The target was a FlgN family protein from Hydrogenophaga: MISAAEALTLLDGLRQERDGFARMRDLLEAHFEAAVRHDSERVRVAAERITVLTERLDTLCSERQQRVLRLTGGATRDAHEALALRLTAKAADLLREQMRELQTLVGECKRLNVRNCELVVGQQEIMARVLSNDGQGTYAPA

The starting antibody Fv had a heavy chain (HC) and a light chain (LC), each numbered sequentially: VH: QVQLQESGPGLVKPSQTLSLTCSFSGFSFTSYDDLIGWIRQPSGKGLEWLAHINYIDLATYNPSLKSRLTISKDTSKNQVSLKITSVTAADTAVYFCARTKSGISGFQSWGQGTLVTVSS VL: DIQMTQSTSSLSASVGDRVTITCRASQSIQLALNWYQQKPGKAVKLLIYWVDRLESGVPSRFSGSGSGTDYTLTISSLQQEDFATYFCQQDFNYPPTFGQGTKLEIK

The predicted pose of the binder on its target:
């Protein structure tokens, strides 16, 4: 069984991921608006911030995946559901809800990134990895 | 408006247990993103995070103090409590209650703080 | 634990001055940096989160910048009510940790 401290650390990491993807959505919108207005400086600044935030999200996703592997004894199929079975009912429901909300935000960021991709080629490789990693059996294809 | 108010004993003798209570209002502690926690500040010094708890009683603690700390809540009274065992003069500080809410990093709402002095 | 260092413990300035307060982390914290204002006898106030996002109700004269290990808080035109102590805080790893504070004294 998973301790309360381990469960809260996992759930707080998910909250940080949701907050980060919500901010990524805002940065992708700002990047698009700057590109439409031909504001080269704001395009450059948004692209730089997107890159750094992508690195943060990659870190958060990797830490979550490593924690899930450790807490489930190496489960790779339905890993978050396997984890939920080791939680109290309330904590399991919270985990499932947070994963659904994360999947929604990731999907929104995927759509916006595709829209923007013709404008900033260099960032797309890093962003594609982050959006793809968070989908290891835990989010629906957009 | 969100309000948090700390209450505590003011003075505690060394080796005793310090008990603090945070009474809150202006929000329902039922959101999955809400955390209420404790941060302390010794006189003229920096802030030190102690613990926080969510609405389903999941809690985490500062590892340097973990063995001495217990955080709990009483939802019926809108209260979160902290206990610190085996206090010493090093535990003399202003103790703050603080809230983190969904969608924002950091501690968005703080109480006024309550001074606790550990002295013989 | 990640140490947060504010190298200046006290800073004196006049109303209208531009003031910059610095904060250094012992390792990269990837933009997980918040700023707080503390006045004696008052609740601590969150000013800025995620380096440069102003909390609701915070005046636009406050701004933040930085990346990696080095971060700054800037007050573009100091006001009388800005006399306070300012703390940075990292939200990258548990435990969250704070700088020791920079006390801003108005001449």
């Amino acid at each position: 069984m998973i301790s309360a401290a381990e469960a809260l650390t996992l759930l707080d990491g998910l909250r940080q991921e949701r907050d980060g993807f919500a901010r990524m959505r805002d940065l992708l919108e700002a990047h698009f608006e700057a590109a439409v207005r031909h504001d080269s400086e704001r395009v450059r600044v948004a692209a730089e911030r997107i890159t750094v935030l992508t690195e943060r999200l990659d870190t958060l996703c990797s830490e979550r995946q490593q924690r899930v592997l450790r807490l489930t004894g190496g489960a790779t199929r339905d890993a978050h559901e396997a984890l939920a079975l080791r939680l109290t009912a309330k904590a399991a429901d919270l985990l499932r809800e947070q994963m659904r909300e994360l999947q929604t935000l990731v999907g929104e960021c995927k759509r916006l990134n595709v829209r923007n991709c013709e404008l900033v080629v260099g960032q797309q490789e890093i962003m594609a990895r982050v959006l793809s990693n968070d989908g290891q059996g835990t989010y629906a294809p957009a | 408006q969100v309000q948090l108010q700390e209450s505590g004993p003011g003075l505690v003798k060394p080796s005793q247990t310090l008990s603090l209570t945070c009474s809150f209002s202006g929000f329902s502690f039922t959101s999955y993103d809400d955390l209420i926690g404790w941060i302390r500040q010794p006189s003229g010094k920096g802030l030190e995070w102690l613990a926080h708890i969510n609405y389903i009683d999941l809690a985490t603690y500062n590892p340097s103090l973990k063995s001495r700390l217990t955080i709990s809540k009483d939802t019926s009274k809108n209260q979160v409590s902290l206990k610190i065992t085996s206090v010493t003069a090093a535990d003399t500080a202003v103790y703050f209650c603080a809230r983190t809410k969904s969608g924002i990093s950091g501690f968005q709402s703080w109480g006024q703080g309550t001074l606790v002095t550990v002295s013989s | 634990d990640i140490q947060m260092t504010q190298s200046t413990s006290s800073l004196s300035a006049s109303v209208g001055d531009r003031v910059t307060i610095t904060c250094r982390a012992s390792q990269s914290i990837q933009l997980a940096l918040n700023w707080y204002q503390q006045k004696p006898g008052k609740a601590v106030k969150l000013l800025i989160y995620w380096v440069d996002r102003l909390e609701s109700g915070v005046p636009s004269r406050f701004s933040g910048s930085g990346s990696g290990t080095d971060y700054t808080l800037t007050i573009s035109s100091l006001q009388q009510e800005d006399f306070a102590t300012y703390f940075c805080q990292q939200d990258f790893n548990y435990p969250p940790t704070f700088g020791q504070g920079t006390k801003l004294e108005i001449k």

All structures and binding outcomes here came from prediction, not measurement.

The HC K101V and LC V51A/R53A mutant, set against the starting design, was a stronger predicted binder and became the baseline. LC R53 had pressed against target R23, bringing two positive charges together, whereas alanine only grazed it. Relief of that repulsion was a plausible cause, although the other substitutions, neither in steady contact with the target, may have contributed.

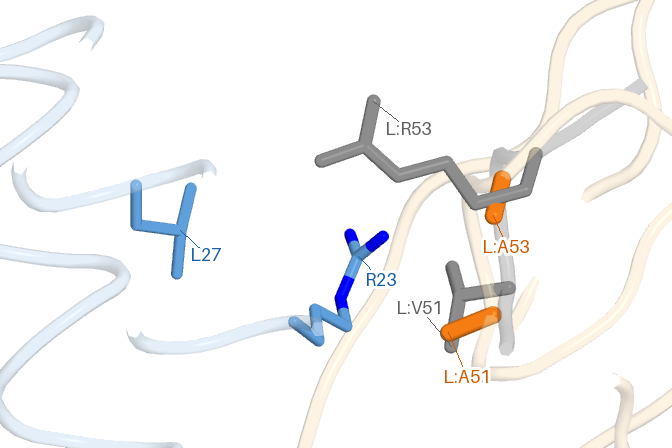
LC R53A/V51A beside target R23 and L27, with old side chains gray, new ones orange and target residues blue. These views use one predicted model apiece and draw its polar contacts as dashes; some don't hold up in repeat predictions, and the text doesn't count them.

If HC N54W/S102K and LC Q30D/F92E were made, binding would probably be severely compromised. HC N54 had rested on target L8, LC Q30 and F92 had lain against target R56, and the glutamine had hydrogen-bonded to target T59. The mutant could not be placed reliably, so the damage could not be traced to one substitution. The baseline stood.

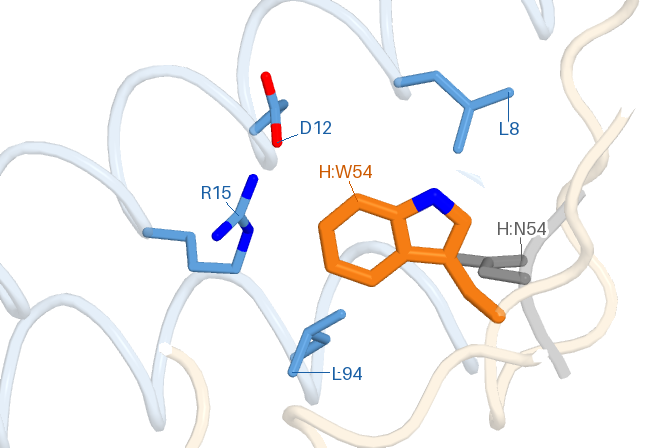
HC N54W with target L8, D12, R15 and L94.

The HC Y32I/S102F and LC D52T/D91E mutant looked like a far worse binder in the model and was dropped. Its binding geometry was uncertain. In the baseline, HC Y32 had covered target L94 and E97, while LC D52 had formed salt bridges with target R23 and R49. Uncharged threonine could not replace those bridges, which may have been part of the cost.

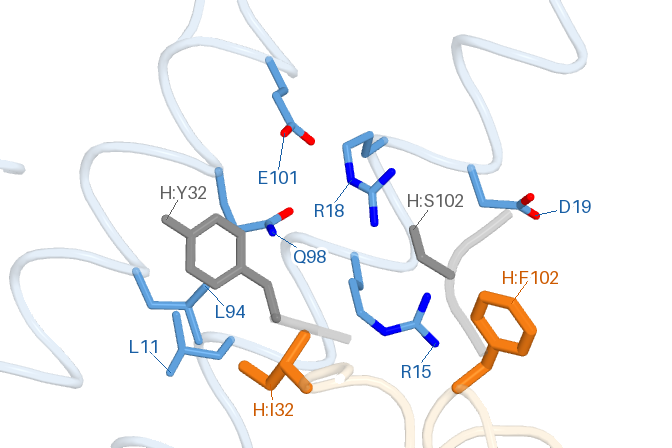
HC Y32I/S102F with target R18, D19, L94, Q98 and E101.

Engineered into the baseline, HC I56T/L58N loosened predicted binding and was not kept. The isoleucine had packed against target K90 and A91, and the leucine against target A4, A7 and L8. The mutant adopted a different pose, with threonine making no lasting contact and asparagine brushing target R25. This largely nonpolar patch seemed ill suited to polar side chains.

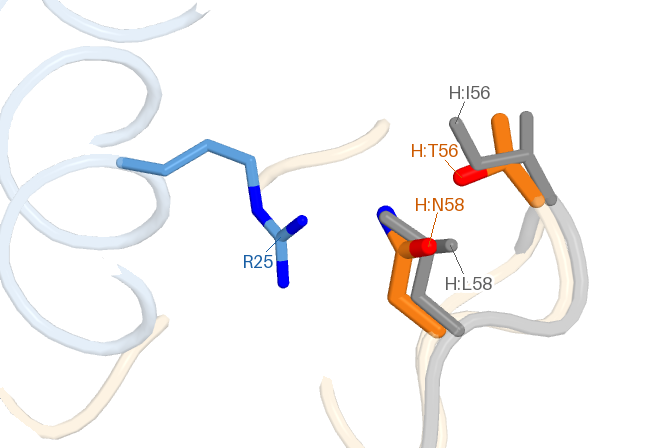
HC L58N/I56T near target R25, with the old binder laid onto the new pose.

In comparison to the baseline, the binder carrying HC Y32L/S105P and LC A32V/E55Q showed a gain in computed affinity and replaced it. Where the tyrosine had met target L94 and E97, HC L32 met target E97 and Q98, with a backbone hydrogen bond to the latter. LC V32 settled against target R56, which alanine had scarcely reached. HC P105 only skimmed target D19, and LC Q55 had no steady partner. Nearby contacts were both gained and lost, so the credit belonged to the set.

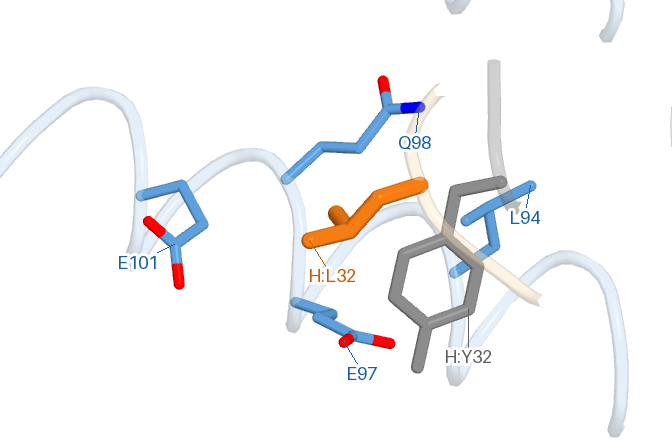
HC Y32L with target L94, E97, Q98 and E101.

The HC S102E/G103N and LC Q30D mutant, set against this baseline, was a roughly equivalent predicted binder and was not adopted. HC E102 gave up serine's hydrogen bonds to target R18 and D19 and approached the like charge of target E101. HC N103 kept the backbone hydrogen bond to target D19 and added packing against target A22, while LC D30 eased away from target V52. Gains and losses may have cancelled.

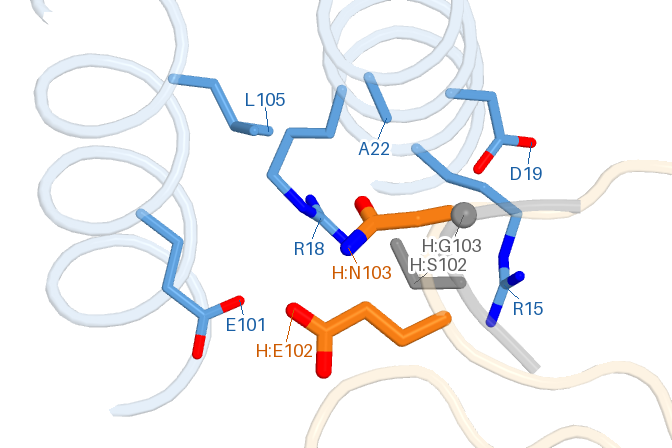
HC G103N/S102E with target R18, D19, A22 and E101.

If HC L58V/T100V were made, binding would probably be weakened, so the baseline was retained. The shorter valine at HC 58 still reached target L8 but lost target A4, and HC 100 lost a glancing contact with target R15. Nonpolar character alone may have been insufficient at HC 58 without leucine's reach.

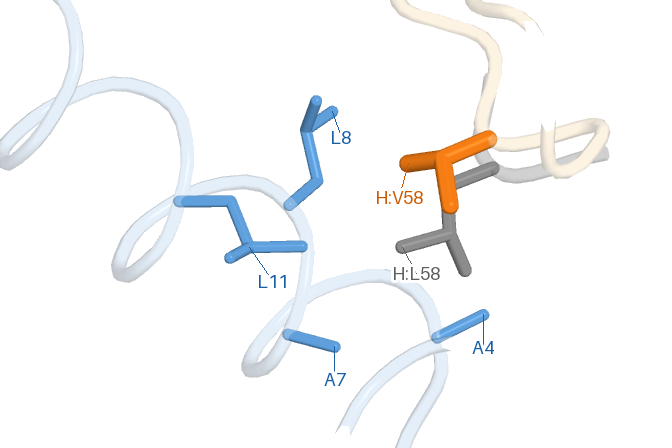
HC L58V with target A4, A7, L8 and L11.

The HC L32I/T100W and LC Q30D/A53R mutant looked like a much poorer binder in the prediction and was discarded. No dependable complex emerged. The substitutions altered the leucine that had met target E97 and Q98, put a bulky ring where threonine had grazed target R15, and restored the arginine once close to target R23. Crowding and renewed repulsion were both possible.

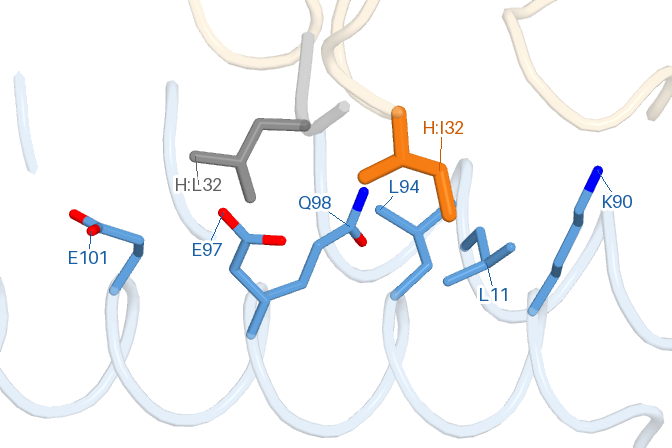
HC L32I laid onto the earlier design's pose, with target L94, E97, Q98 and E101.

Engineered into the baseline, HC S31T/Y55V tightened modelled binding, and both substitutions were carried forward. HC 31 had no persistent target contact before or after, and valine at HC 55 lay against target L94 as tyrosine had. The contacts did not explain the gain.

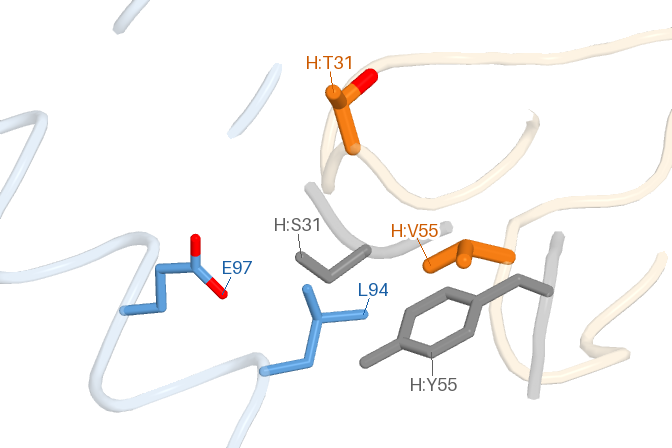
HC Y55V/S31T with target L94 and E97.

In comparison to that baseline, the binder carrying HC L58I/G103A and LC A51S/F92P showed a large loss of predicted affinity and was set aside. HC I58 held target A7 and L8 but, like valine earlier, missed target A4. LC P92 stayed against target R56 but lost the backbone hydrogen bond to it, and proline may also have strained the loop. HC A103 preserved the backbone bond to target D19. New hydrogen bonds, from LC S51 to target R49 and LC Q30 to target R56, evidently did not compensate.

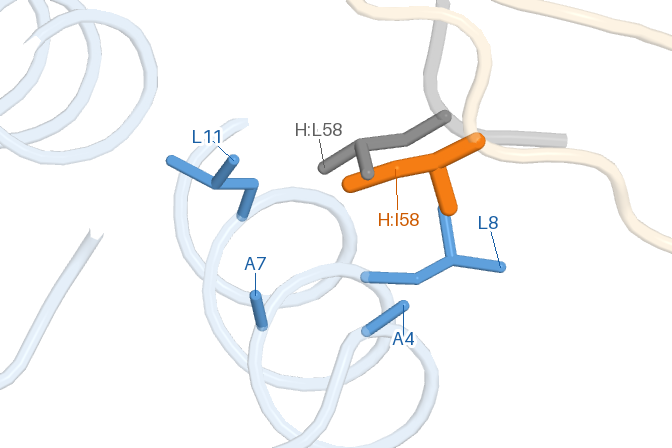
HC L58I with target A4, A7, L8 and L11.

The HC L32S/D33S/A59V mutant was predicted to bind about as well as the baseline, which stayed in place. HC S32 remained against target L94 and traded packing with target E97 and Q98 for a backbone hydrogen bond to the latter. HC S33 replaced the salt bridge to target R18 with a hydrogen bond, but also removed a negative charge near target E101, perhaps an even exchange. HC 59 only brushed target L8 in either form.

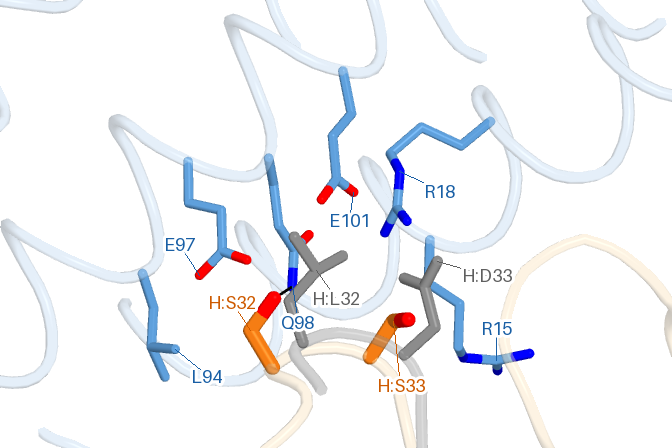
HC L32S/D33S with target R15, R18, L94, E97, Q98 and E101.

If HC L35S and LC W50N were made, binding would probably be greatly impaired, and neither was kept. The leucine had leaned on target R15, and the tryptophan had spread across target G20, R23 and L53. The mutant had no trustworthy pose, but its small polar side chains presumably could not cover the same surface.

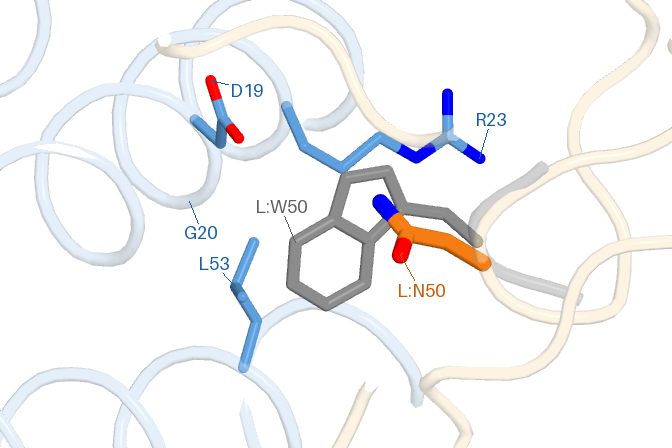
LC W50N laid onto the earlier design's pose, with target D19, G20, R23 and L53.

The HC D33E and LC L31E/D52M/A53Y mutant looked like a far worse binder by computation and was rejected. Its placement was unresolved. HC D33 had paired with target R18, LC L31 had packed against target R49 and V52, and LC D52 had bridged target R23 and R49. Losing the LC 52 charge again coincided with a steep decline, though again among other substitutions.

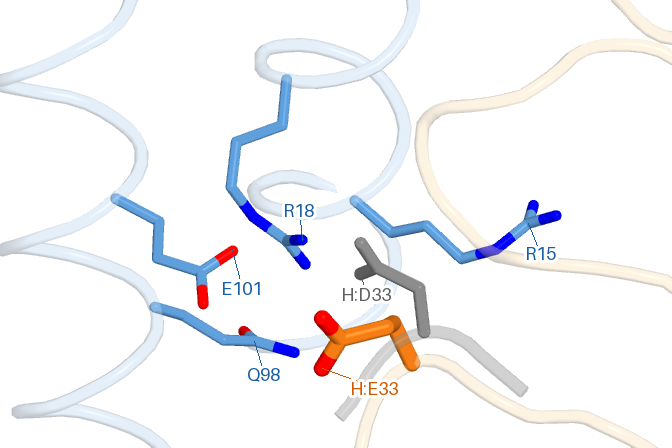
HC D33E laid onto the earlier design's pose, with target R15, R18, Q98 and E101.

Engineered into the baseline, HC L32Y and LC L31G/V32N sharply loosened predicted binding and went no further. HC Y32 kept leucine's packing and added a hydrogen bond to target E101, and LC N32 sat more closely against target R56. Glycine at LC 31, however, abandoned target R49 and V52, making the missing leucine side chain the likeliest cause.

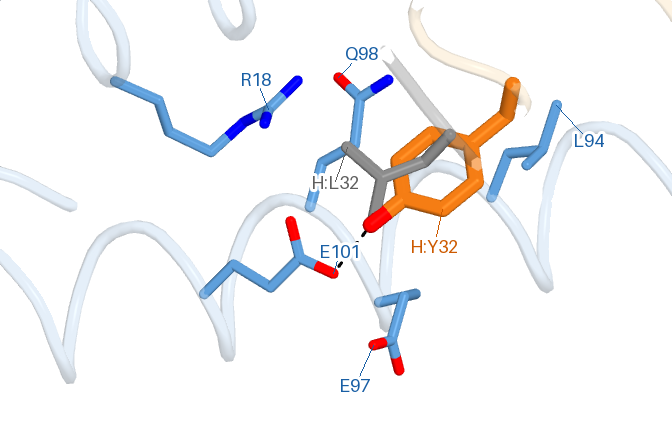
HC L32Y with target R18, L94, E97, Q98 and E101.

In comparison to the baseline, the binder carrying HC D34Y/Q108A showed a gain in predicted affinity and was adopted. Neither position contacted the target steadily, before or after. Elsewhere, LC W50 gained packing against target D19, HC L32 lost target Q98, and LC F92 lost its backbone hydrogen bond to target R56. These shifts offered no clear explanation, and the effect may have been indirect.

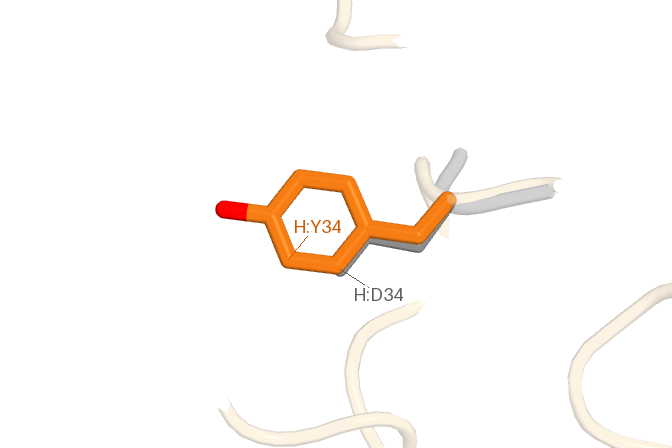
HC D34Y, with no target residue near enough to be drawn.

The best design, predicted to bind far better than the starting Fv, thus combined HC S31T/Y32L/D34Y/Y55V/K101V/S105P/Q108A with LC A32V/V51A/R53A/E55Q: VH: QVQLQESGPGLVKPSQTLSLTCSFSGFSFTTLDYLIGWIRQPSGKGLEWLAHINVIDLATYNPSLKSRLTISKDTSKNQVSLKITSVTAADTAVYFCARTVSGIPGFASWGQGTLVTVSS VL: DIQMTQSTSSLSASVGDRVTITCRASQSIQLVLNWYQQKPGKAVKLLIYWADALQSGVPSRFSGSGSGTDYTLTISSLQQEDFATYFCQQDFNYPPTFGQGTKLEIK

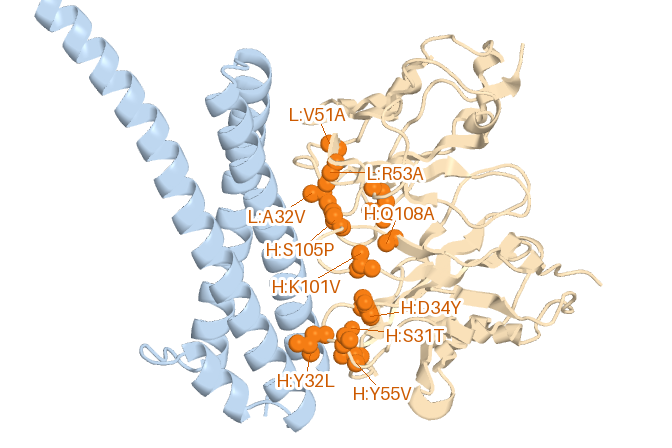
The final complex, with the target pale blue, the binder pale orange and side chains that differ from the start as orange spheres.

The predictions favored nonpolar packing on the target's helices, together with well-placed acidic partners for its arginines. On the light chain, this meant a broad aromatic at LC 50 over target D19, G20, R23 and L53, aspartate at LC 52 for target R23 and R49, leucine at LC 31 against target R49 and V52, and LC V32 and F92 around target R56. On the heavy chain, it meant leucine at HC 58 for target A7 and L8, aliphatic side chains at HC 32, 55 and 56 around target L94, a polar partner at HC 33 for target R18, and a backbone hydrogen bond from HC 103 to target D19. HC 32 and 33 also tolerated serine together.

The predictions disfavored a positive charge at LC 53 beside target R23, loss of the acid at LC 52, small or polar replacements at LC 31, LC 50 and HC 35, polar residues at HC 56 and 58, and beta-branched ones at HC 58. Because every mutant combined substitutions, each of these preferences remained an inference.